# Designing a minibinder for a Klebsiella tyrosine recombinase

The target is a tyrosine recombinase from Klebsiella.

Target sequence: MPAIKGKTMTNNADIKKRNFLTQNEIESLLKAADTGLYAARNYCLTLLCFIHGLRASEICRLRISDIDLAARCVYIHRLKKGFSTTHPLLEKEIHALKRWLAIRSSWPQAASEWLFLSRKGNPLSRQQFYQIIASSGDLADYRWRSTHTCCVTPVALRWPIWGSIPV

Starting binder sequence: DDDDDPELSDEQMSYIPRLLFELQAQRFLEMLEKADGEEREEIWKFFQQMYAAFWEELQEDLED

Structure prediction before any mutation:
């Protein structure tokens, strides 16, 4: 059994240092996504992914009708027994969406209901989503195999086990 | 054609989705540390939904 007994709380300075590194990594991925011919799409989908905690399939299944720019919200369809809810959009997300939608209007299959399209106008696939993310990480020199992920994984797995503390 | 771009390798698919999730999770954990009251409860709900969605995708990827 993993020993939680005797675990020392990480001091606040260490926690703040970790938070700063993660924020820099996300900003670097967003900056990398905002490059090249498909910057408007790639930046927008990456931004929505991080702000709303969306998995690949949820990004790929977003519809134009799920976006309400006037009300500044997006409807998130959670699969299976998850609760589908409306999330507020931040100002930077509104700008990214307007930028992408303007460019999207000239893409093949612009009449499609799907928010994110491939270069040929097909609905974006999970594989293509991960290709976009991986390419942004490579361009940002993000070390996908770095020890940073080891630190995050144990914490993330612990929350569901100890998840009686929403406080 | 552009939709004919090479798929991610089996090696990349072994870690890219997990590493992306871990980065997303760390962001939400940082938000939890800064929040209190109803805001903290709301962020916790989002984190639970995100983790459940990731777990479902992981199980689907393991099935043949």
């Amino acid at each position: 059994m993993p020993a939680i007994k005797g675990k020392t709380m990480t001091n606040n300075a260490d926690i703040k240092k970790r938070n700063f590194l993660t924020q820099n990594e996300i900003e670097s991925l967003l900056k990398a996504a905002d490059t090249g011919l498909y910057a408007a799409r790639n930046y927008c989908l990456t931004l929505l992914c991080f702000i709303h905690g969306l998995r690949a399939s949820e990004i790929c299944r977003l519809r134009i009708s799920d976006i309400d720019l006037a009300a500044r919200c997006v409807y998130i369809h959670r699969l299976k027994k998850g609760f589908s809810t409306t999330h507020p959009l931040l100002e930077k997300e509104i700008h990214a969406l307007k930028r992408w939608l303007a460019i999207r209007s000239s893409w093949p299959q612009a009449a499609s209901e799907w928010l994110f399209l491939s270069r040929k106008g097909n609905p974006l696939s999970r594989q293509q989503f991960y290709q976009i993310i991986a390419s942004s990480g490579d361009l940002a020199d993000y070390r996908w195999r770095s020890t940073h992920t080891c630190c995050v994984t144990p914490v993330a797995l612990r929350w569901p086990i100890w998840g009686s503390i929403p406080v | 054609d552009d939709d004919d771009d090479p798929e991610l390798s089996d090696e990349q698919m072994s870690y890219i989705p997990r590493l992306l999730f871990e980065l997303q999770a760390q962001r939400f954990l940082e938000m939890l540390e800064k929040a209190d009251g109803e805001e903290r409860e709301e962020i916790w709900k989002f984190f639970q939904q995100m983790y459940a969605a990731f777990w479902e995708e992981l199980q689907e990827d393991l099935e043949d």

Every structure here, and the effect of every sequence change, is predicted by computation rather than measured.

## Trial 1: I16V/E22R/L23R

Once I16V/E22R/L23R is introduced, the binder is predicted to bind far more weakly. In the starting design, these first-helix positions touch the target's Ala134 and Trp144, Thr149 and Val152, and Ile26 and Phe50, respectively. The variant cannot be placed reliably. Two arginines may suit this largely nonpolar surface poorly, but no substitution is tested separately.

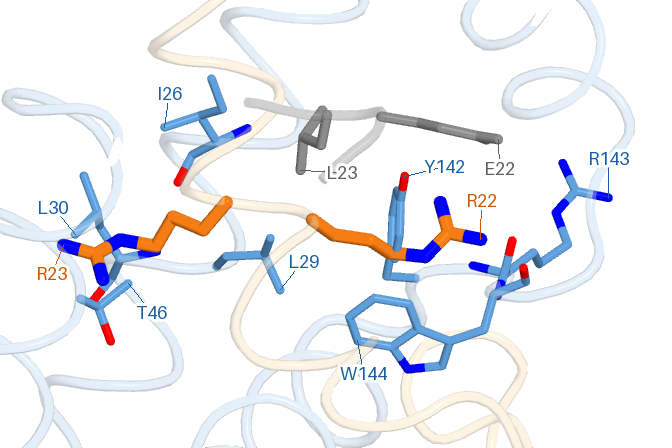
E22R/L23R laid onto the earlier pose near target Ile26, Tyr142 and Trp144, with old side chains gray, new ones orange and target residues blue. Here and below, any dashes link polar atoms that lie close in one sampled model; the discussion ignores those that don't recur across predictions.

## Trial 2: R27M/E30D/Q49E

Our model suggests that R27M/E30D/Q49E enhances recognition of the target. Binder Met27 gives up the arginine's hydrogen bond to the backbone of target Phe50 and lies against Ile26 and Phe50. Asp30 shifts a hydrogen bond from target Thr22 to Asn19, while Glu49 forms a salt bridge with target Arg78, which the glutamine only grazed. Both nonpolar fit and charge pairing may contribute. This variant becomes the current lead.

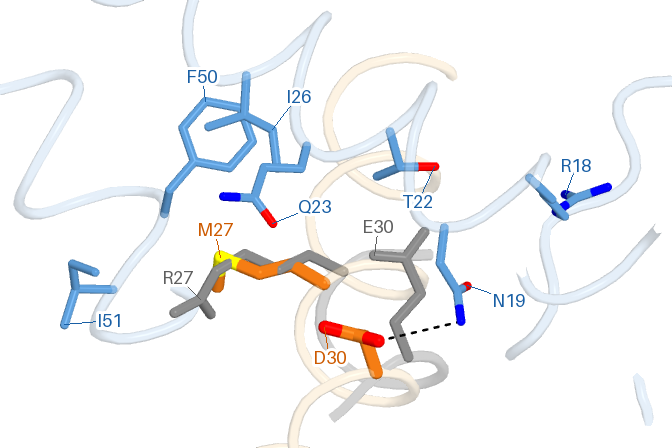
R27M/E30D beside target Asn19, Thr22, Ile26 and Phe50.

## Trial 3: L23F

As a result of L23F, predicted affinity decreases. The ring keeps the leucine's contacts with target Phe50 and Tyr142, exchanges Glu25 for Trp144, and the binder shifts. The site may accommodate leucine more easily than a rigid aromatic group, and the current lead stands.

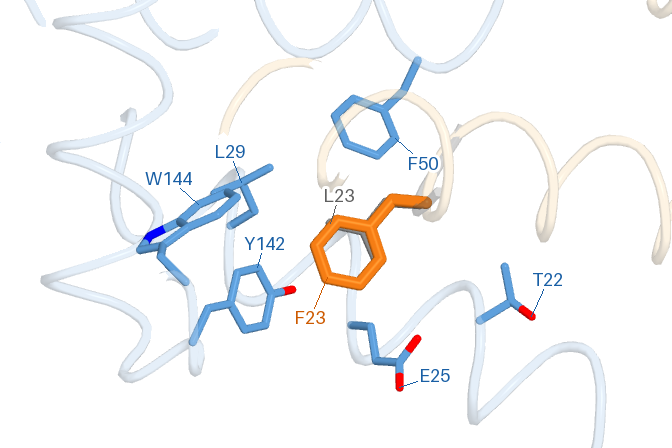
L23F among target Glu25, Phe50, Tyr142 and Trp144.

## Trial 4: M27S/A52E/D64Q

With M27S/A52E/D64Q in place, the modelled binder is neither tighter nor weaker. Binder Ser27 largely withdraws from target Ile26 and Phe50, Glu52 loses the alanine's contact with target Trp162, and position 64 remains unengaged. The methionine's packing therefore seems dispensable, unless other changes compensate. The variant is not retained.

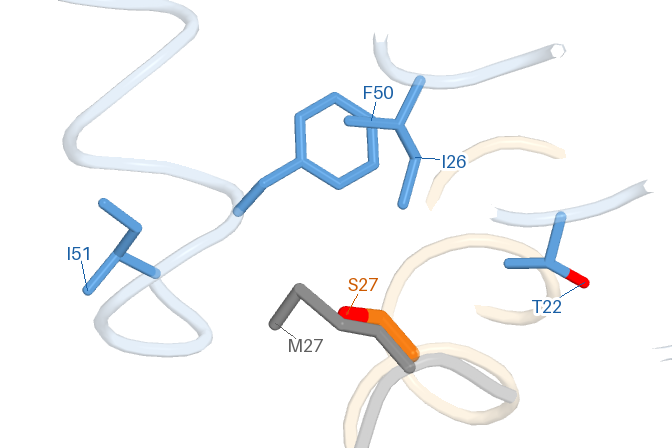
M27S near target Thr22, Ile26 and Phe50.

## Trial 5: D3E/I16Y/Q24I

The model suggests that D3E/I16Y/Q24I hinders recognition. Binder Glu3 trades the aspartate's hydrogen bond with target Ser118 for a salt bridge with Arg41, and Tyr16 reaches beyond target Trp144 to Tyr130 and Ala134. Ile24 cannot make the glutamine's hydrogen bonds to the backbone of target Cys49 and Leu54. That loss is a plausible cost, although the whole pose also moves. The current lead is unchanged.

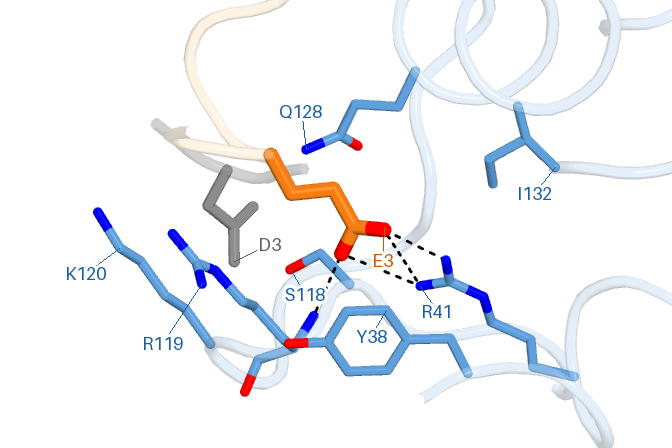
D3E near target Arg41, Ser118, Arg119 and Gln128.

## Trial 6: D3E/Q48I/A53Q

Following D3E/Q48I/A53Q, computed affinity falls. Binder Glu3 again pairs with target Arg41, while the pose shifts and binder Glu7 and Leu8 lose interactions with target Gln127. Ile48 makes no lasting contact, and Gln53 adds target Leu79 to the alanine's contact with Arg55. Both variants containing D3E fare worse, but neither isolates it, and neither is kept.

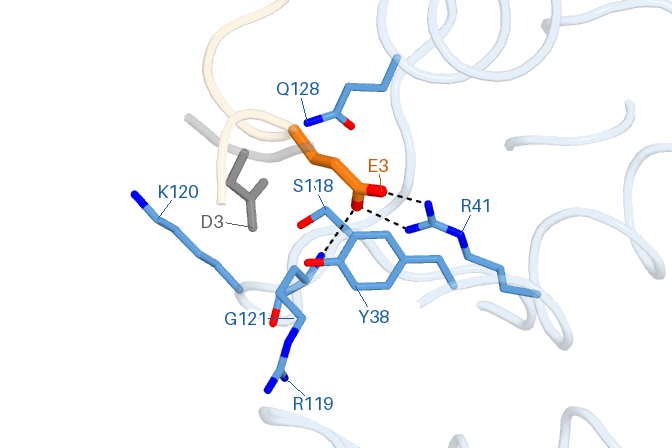
D3E near target Tyr38, Arg41, Arg119 and Gln128.

## Trial 7: Q48V

Once Q48V is introduced, predicted binding is essentially unchanged. The binder's glutamine only brushes target Trp162, and valine finds no stable partner, so this second-helix position appears peripheral. The current lead keeps Gln48.

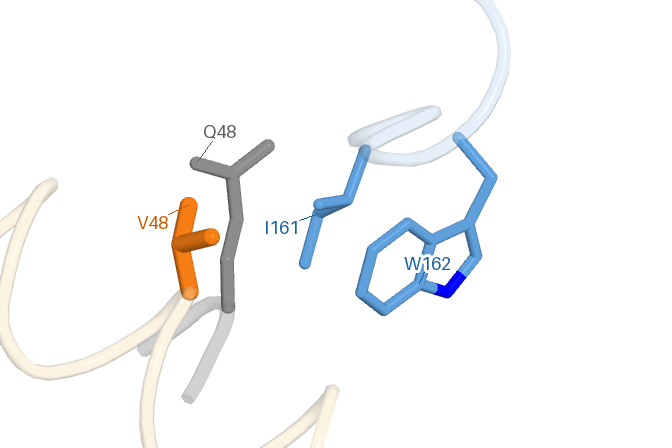
Q48V near target Ile161 and Trp162.

## Trial 8: D1E/A52V

Our model suggests that D1E/A52V does not affect recognition. Either acid at the binder's N-terminus merely skims target Tyr38, and Val52 loses the alanine's contact with target Trp162. As in trial 4, that contact seems expendable. Neither substitution is carried forward.

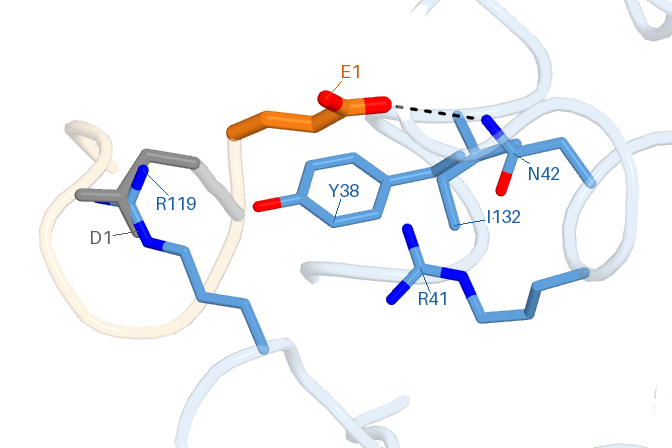
D1E near target Tyr38 and Arg119.

## Trial 9: F21V/E60D

As a result of F21V/E60D, predicted affinity drops sharply. In the current lead, binder Phe21 rests against target Ala156 and Glu60 forms a salt bridge with target Lys80. The variant has no dependable bound arrangement and is discarded. Removing the ring, shortening the acid, or both could be responsible.

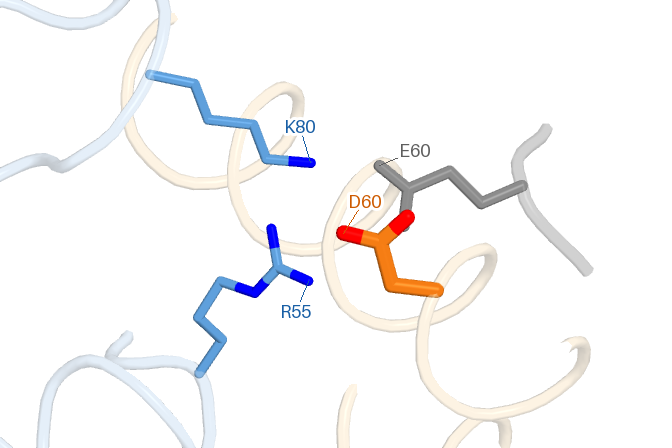
E60D laid onto the earlier pose, near target Arg55 and Lys80.

## Trial 10: R18E/E33I

With R18E/E33I, the binder is expected to bind about as well as before. Binder Glu18 just reaches target Cys150 and Val152, where the arginine had no lasting partner. Ile33 settles against target Ile15, which the glutamate only grazed. These small additions apparently bring no net advantage, and the current lead remains.

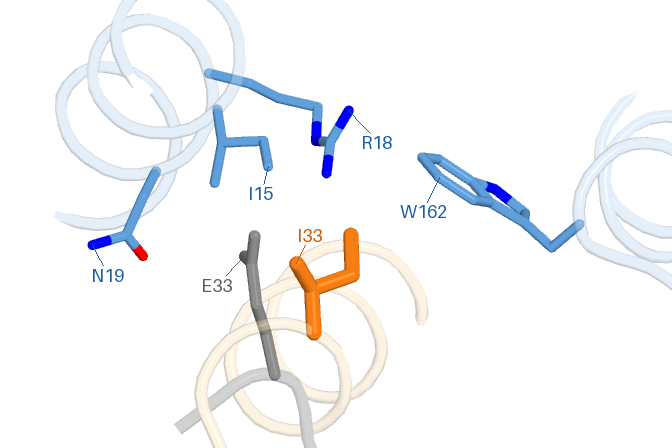
E33I near target Ile15 and Asn19.

## Trial 11: D3F/F46H

The model suggests that D3F/F46H enhances recognition. In the binder's N-terminal loop, Phe3 replaces the aspartate's hydrogen bonds to target Ser118 and Gln128 with broad packing against those residues and Arg41, Leu124, Gln131 and Ile132. His46 preserves the phenylalanine's contact with target His87 and adds a hydrogen bond to it.

The pose adjusts, and either substitution could supply the gain: one covers a partly nonpolar patch, while the other satisfies a polar ring. Both enter the current lead.

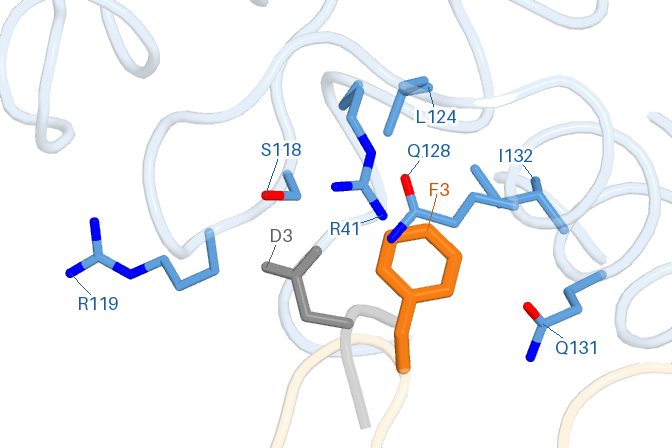
D3F among target Arg41, Ser118, Leu124, Gln128, Gln131 and Ile132.

## Trial 12: I16L

As a result of I16L, predicted affinity increases. Binder residue 16 moves from target Trp144 to Tyr130. As the pose shifts, binder Met13 reaches target Gln127, Leu20 regains Cys49 and Glu49 hydrogen-bonds to His87, though some other contacts lapse. Because the two side chains are isomers, shape is the likely explanation. Touching Tyr130 is no guarantee, since the tyrosine of trial 5 does so too. Leu16 joins the current lead.

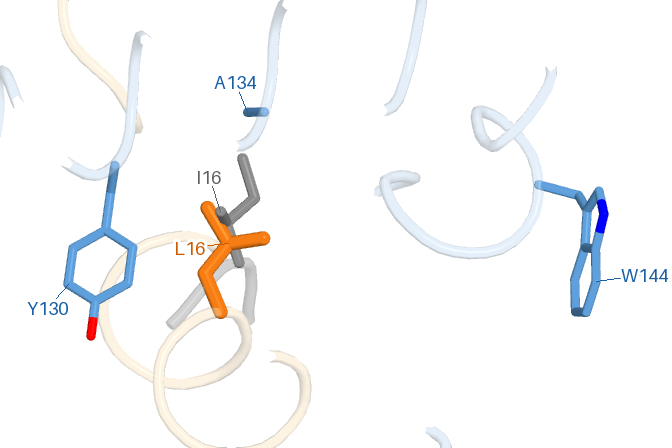
I16L near target Tyr130, Ala134 and Trp144.

## Trial 13: D2Y/E49Q/E57S

Once D2Y/E49Q/E57S is introduced, modelled binding becomes much weaker. Each substitution removes an acid paired with target arginine: binder Asp2 with Arg41, Glu49 with Arg78, and Glu57 with Arg55 and Arg126. No trustworthy pose emerges, and the variant is dropped. The salt bridges probably matter collectively, although their individual worth is unresolved.

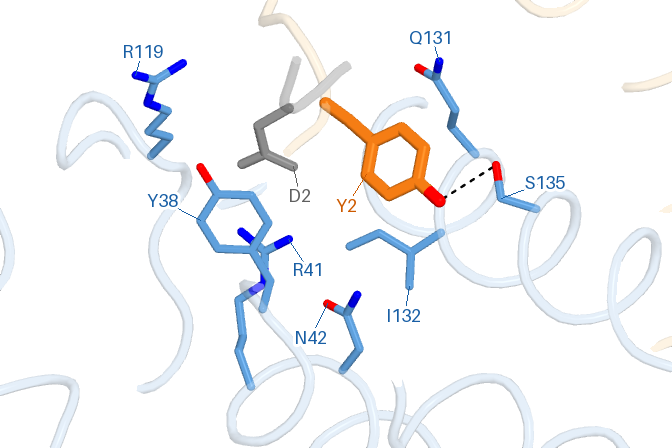
D2Y near target Tyr38, Arg41 and Arg119.

## Trial 14: F47D/E60D

Our model suggests that F47D/E60D severely hinders recognition. Binder Asp60 loses the glutamate's salt bridge with target Lys80, and the shifted pose separates binder Leu16 from target Tyr130. Neither residue at position 47 holds a target contact, but a charge there might disturb packing between the binder's helices. E60D again accompanies a large loss without being isolated. The current lead stands.

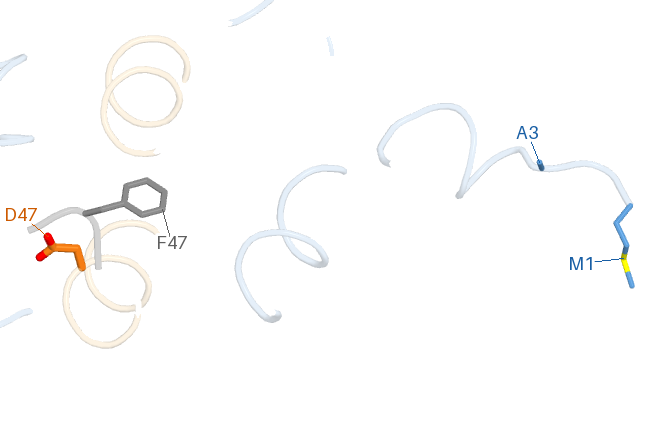
F47D near target Met1 and Ala3.

## Trial 15: M31Q

After M31Q, computed affinity holds. Neither methionine nor glutamine at this first-helix position engages the target, which may explain why the added polarity is tolerated. The current lead retains Met31.

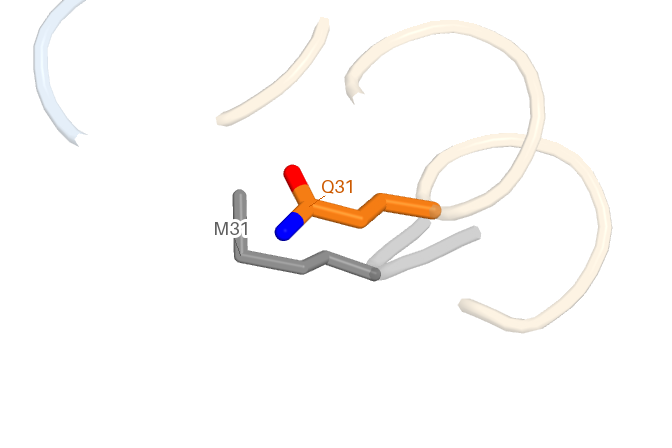
M31Q, with no target residue close enough to be drawn.

## Trial 16: L8Q/E56Y

Once L8Q/E56Y is introduced, the binder is predicted to be far weaker. Binder Leu8 lies against target Gln127, Tyr130 and Gln131, with a backbone hydrogen bond to Gln127; Gln8 keeps none of this. The pose shifts, and binder Phe3 loses target Ser118, Leu124 and Gln128. Tyr56 still touches target Lys81, as the glutamate does. Loss of a nonpolar anchor for the loop is the likelier cause, though unproven, and the variant is set aside.

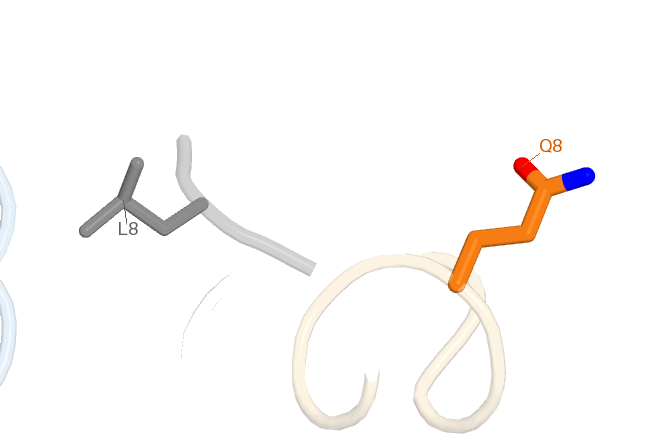
L8Q, with the old binder laid onto the new pose and no target residue close enough to be drawn.

## Trial 17: A53I

The model suggests that A53I strongly impairs recognition. Binder Ile53 keeps the alanine's contact with target Arg55 and adds Arg78, but binder Glu57 loses its salt bridge with target Arg126. Extra bulk may crowd this charged region, consistent with the weaker prediction for the variant containing A53Q. Alanine stays in the current lead.

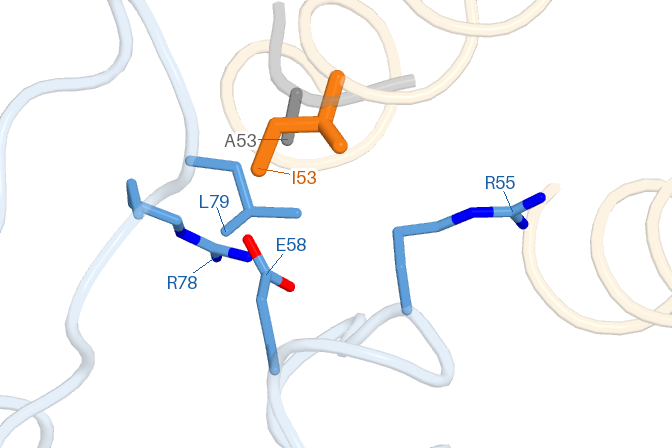
A53I near target Arg55, Arg78 and Leu79.

## Trial 18: L29Y/E42Y

As a result of L29Y/E42Y, expected affinity declines. Binder residue 29 moves from target Trp159 to Trp162, while Tyr42, like the glutamate, scarcely reaches the target near Pro88. Binder Glu49 also loses its hydrogen bond to target His87. These changes do not clearly identify a cause, and neither tyrosine is kept.

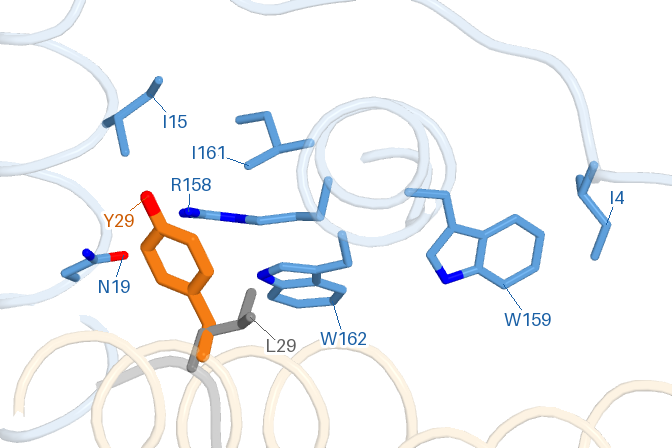
L29Y near target Trp159 and Trp162.

## Trial 19: F21A

With F21A alone, the modelled binder becomes far weaker and is not retained. Binder Phe21 only grazes target Arg55 in the current lead, so direct contact hardly explains the loss. The pose shifts, and new polar links from binder Glu57 to target Tyr130 and from Asp61 to Arg126 do not compensate. The ring may support the binder's fold or orientation, which would also fit the outcome of F21V/E60D.

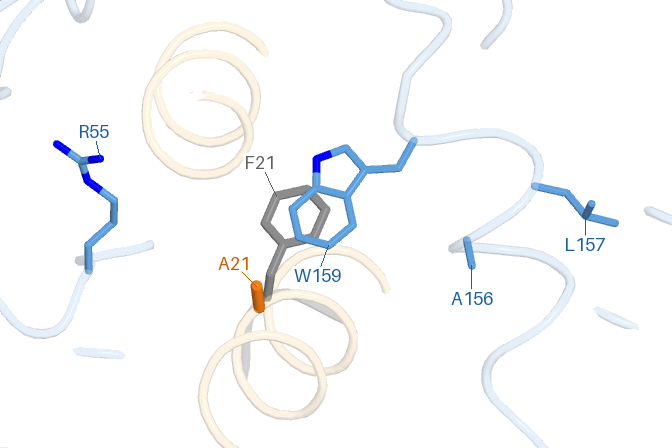
F21A near target Arg55, Ala156 and Trp159.

## The resulting design

The best design is that of trial 12, carrying D3F/I16L/R27M/E30D/F46H/Q49E. Its complex is modelled with confidence, and its predicted binding is far better than that of the starting design.

Final binder sequence: DDFDDPELSDEQMSYLPRLLFELQAQMFLDMLEKADGEEREEIWKHFQEMYAAFWEELQEDLED

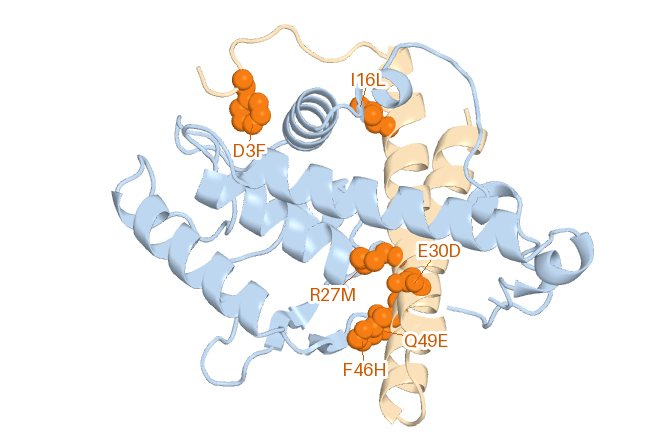
The final complex, with the target pale blue, the binder pale orange and side chains that differ from the start as orange spheres.

## What this target wants from a binder

The predictions favor nonpolar anchors along the binder's N-terminal loop and first helix. Phe3 covers the patch around target Leu124 and Ile132, while Leu8, Met13, Leu16, Pro17 and Leu20 gather around target Tyr130. Binder Leu20, Leu23 and Met27 meet target Phe50, although position 27 appears forgiving. Leucine is specifically preferred over isoleucine at 16 and over phenylalanine at 23. Position 21 favors phenylalanine despite making little contact.

The favored polar groups have defined partners. Binder Gln24 hydrogen-bonds to the target backbone at Cys49 and Leu54, and His46 sits against target His87. Acids meet the target's basic residues: Asp2 with Arg41, Glu49 with Arg78, Glu57 with Arg55 and Arg126, and Glu60 with Lys80. Support for these choices comes from combined substitutions.

The clearest changes to avoid are enlarging binder Ala53 and trimming Phe21. Less directly, the predictions disfavor arginines at 22 and 23, a polar residue at 8, a charge at 47, and removing or shortening the paired acids. The substitutions tried at binder positions 1, 18, 31, 33, 48, 52 and 64 offer no predicted gain.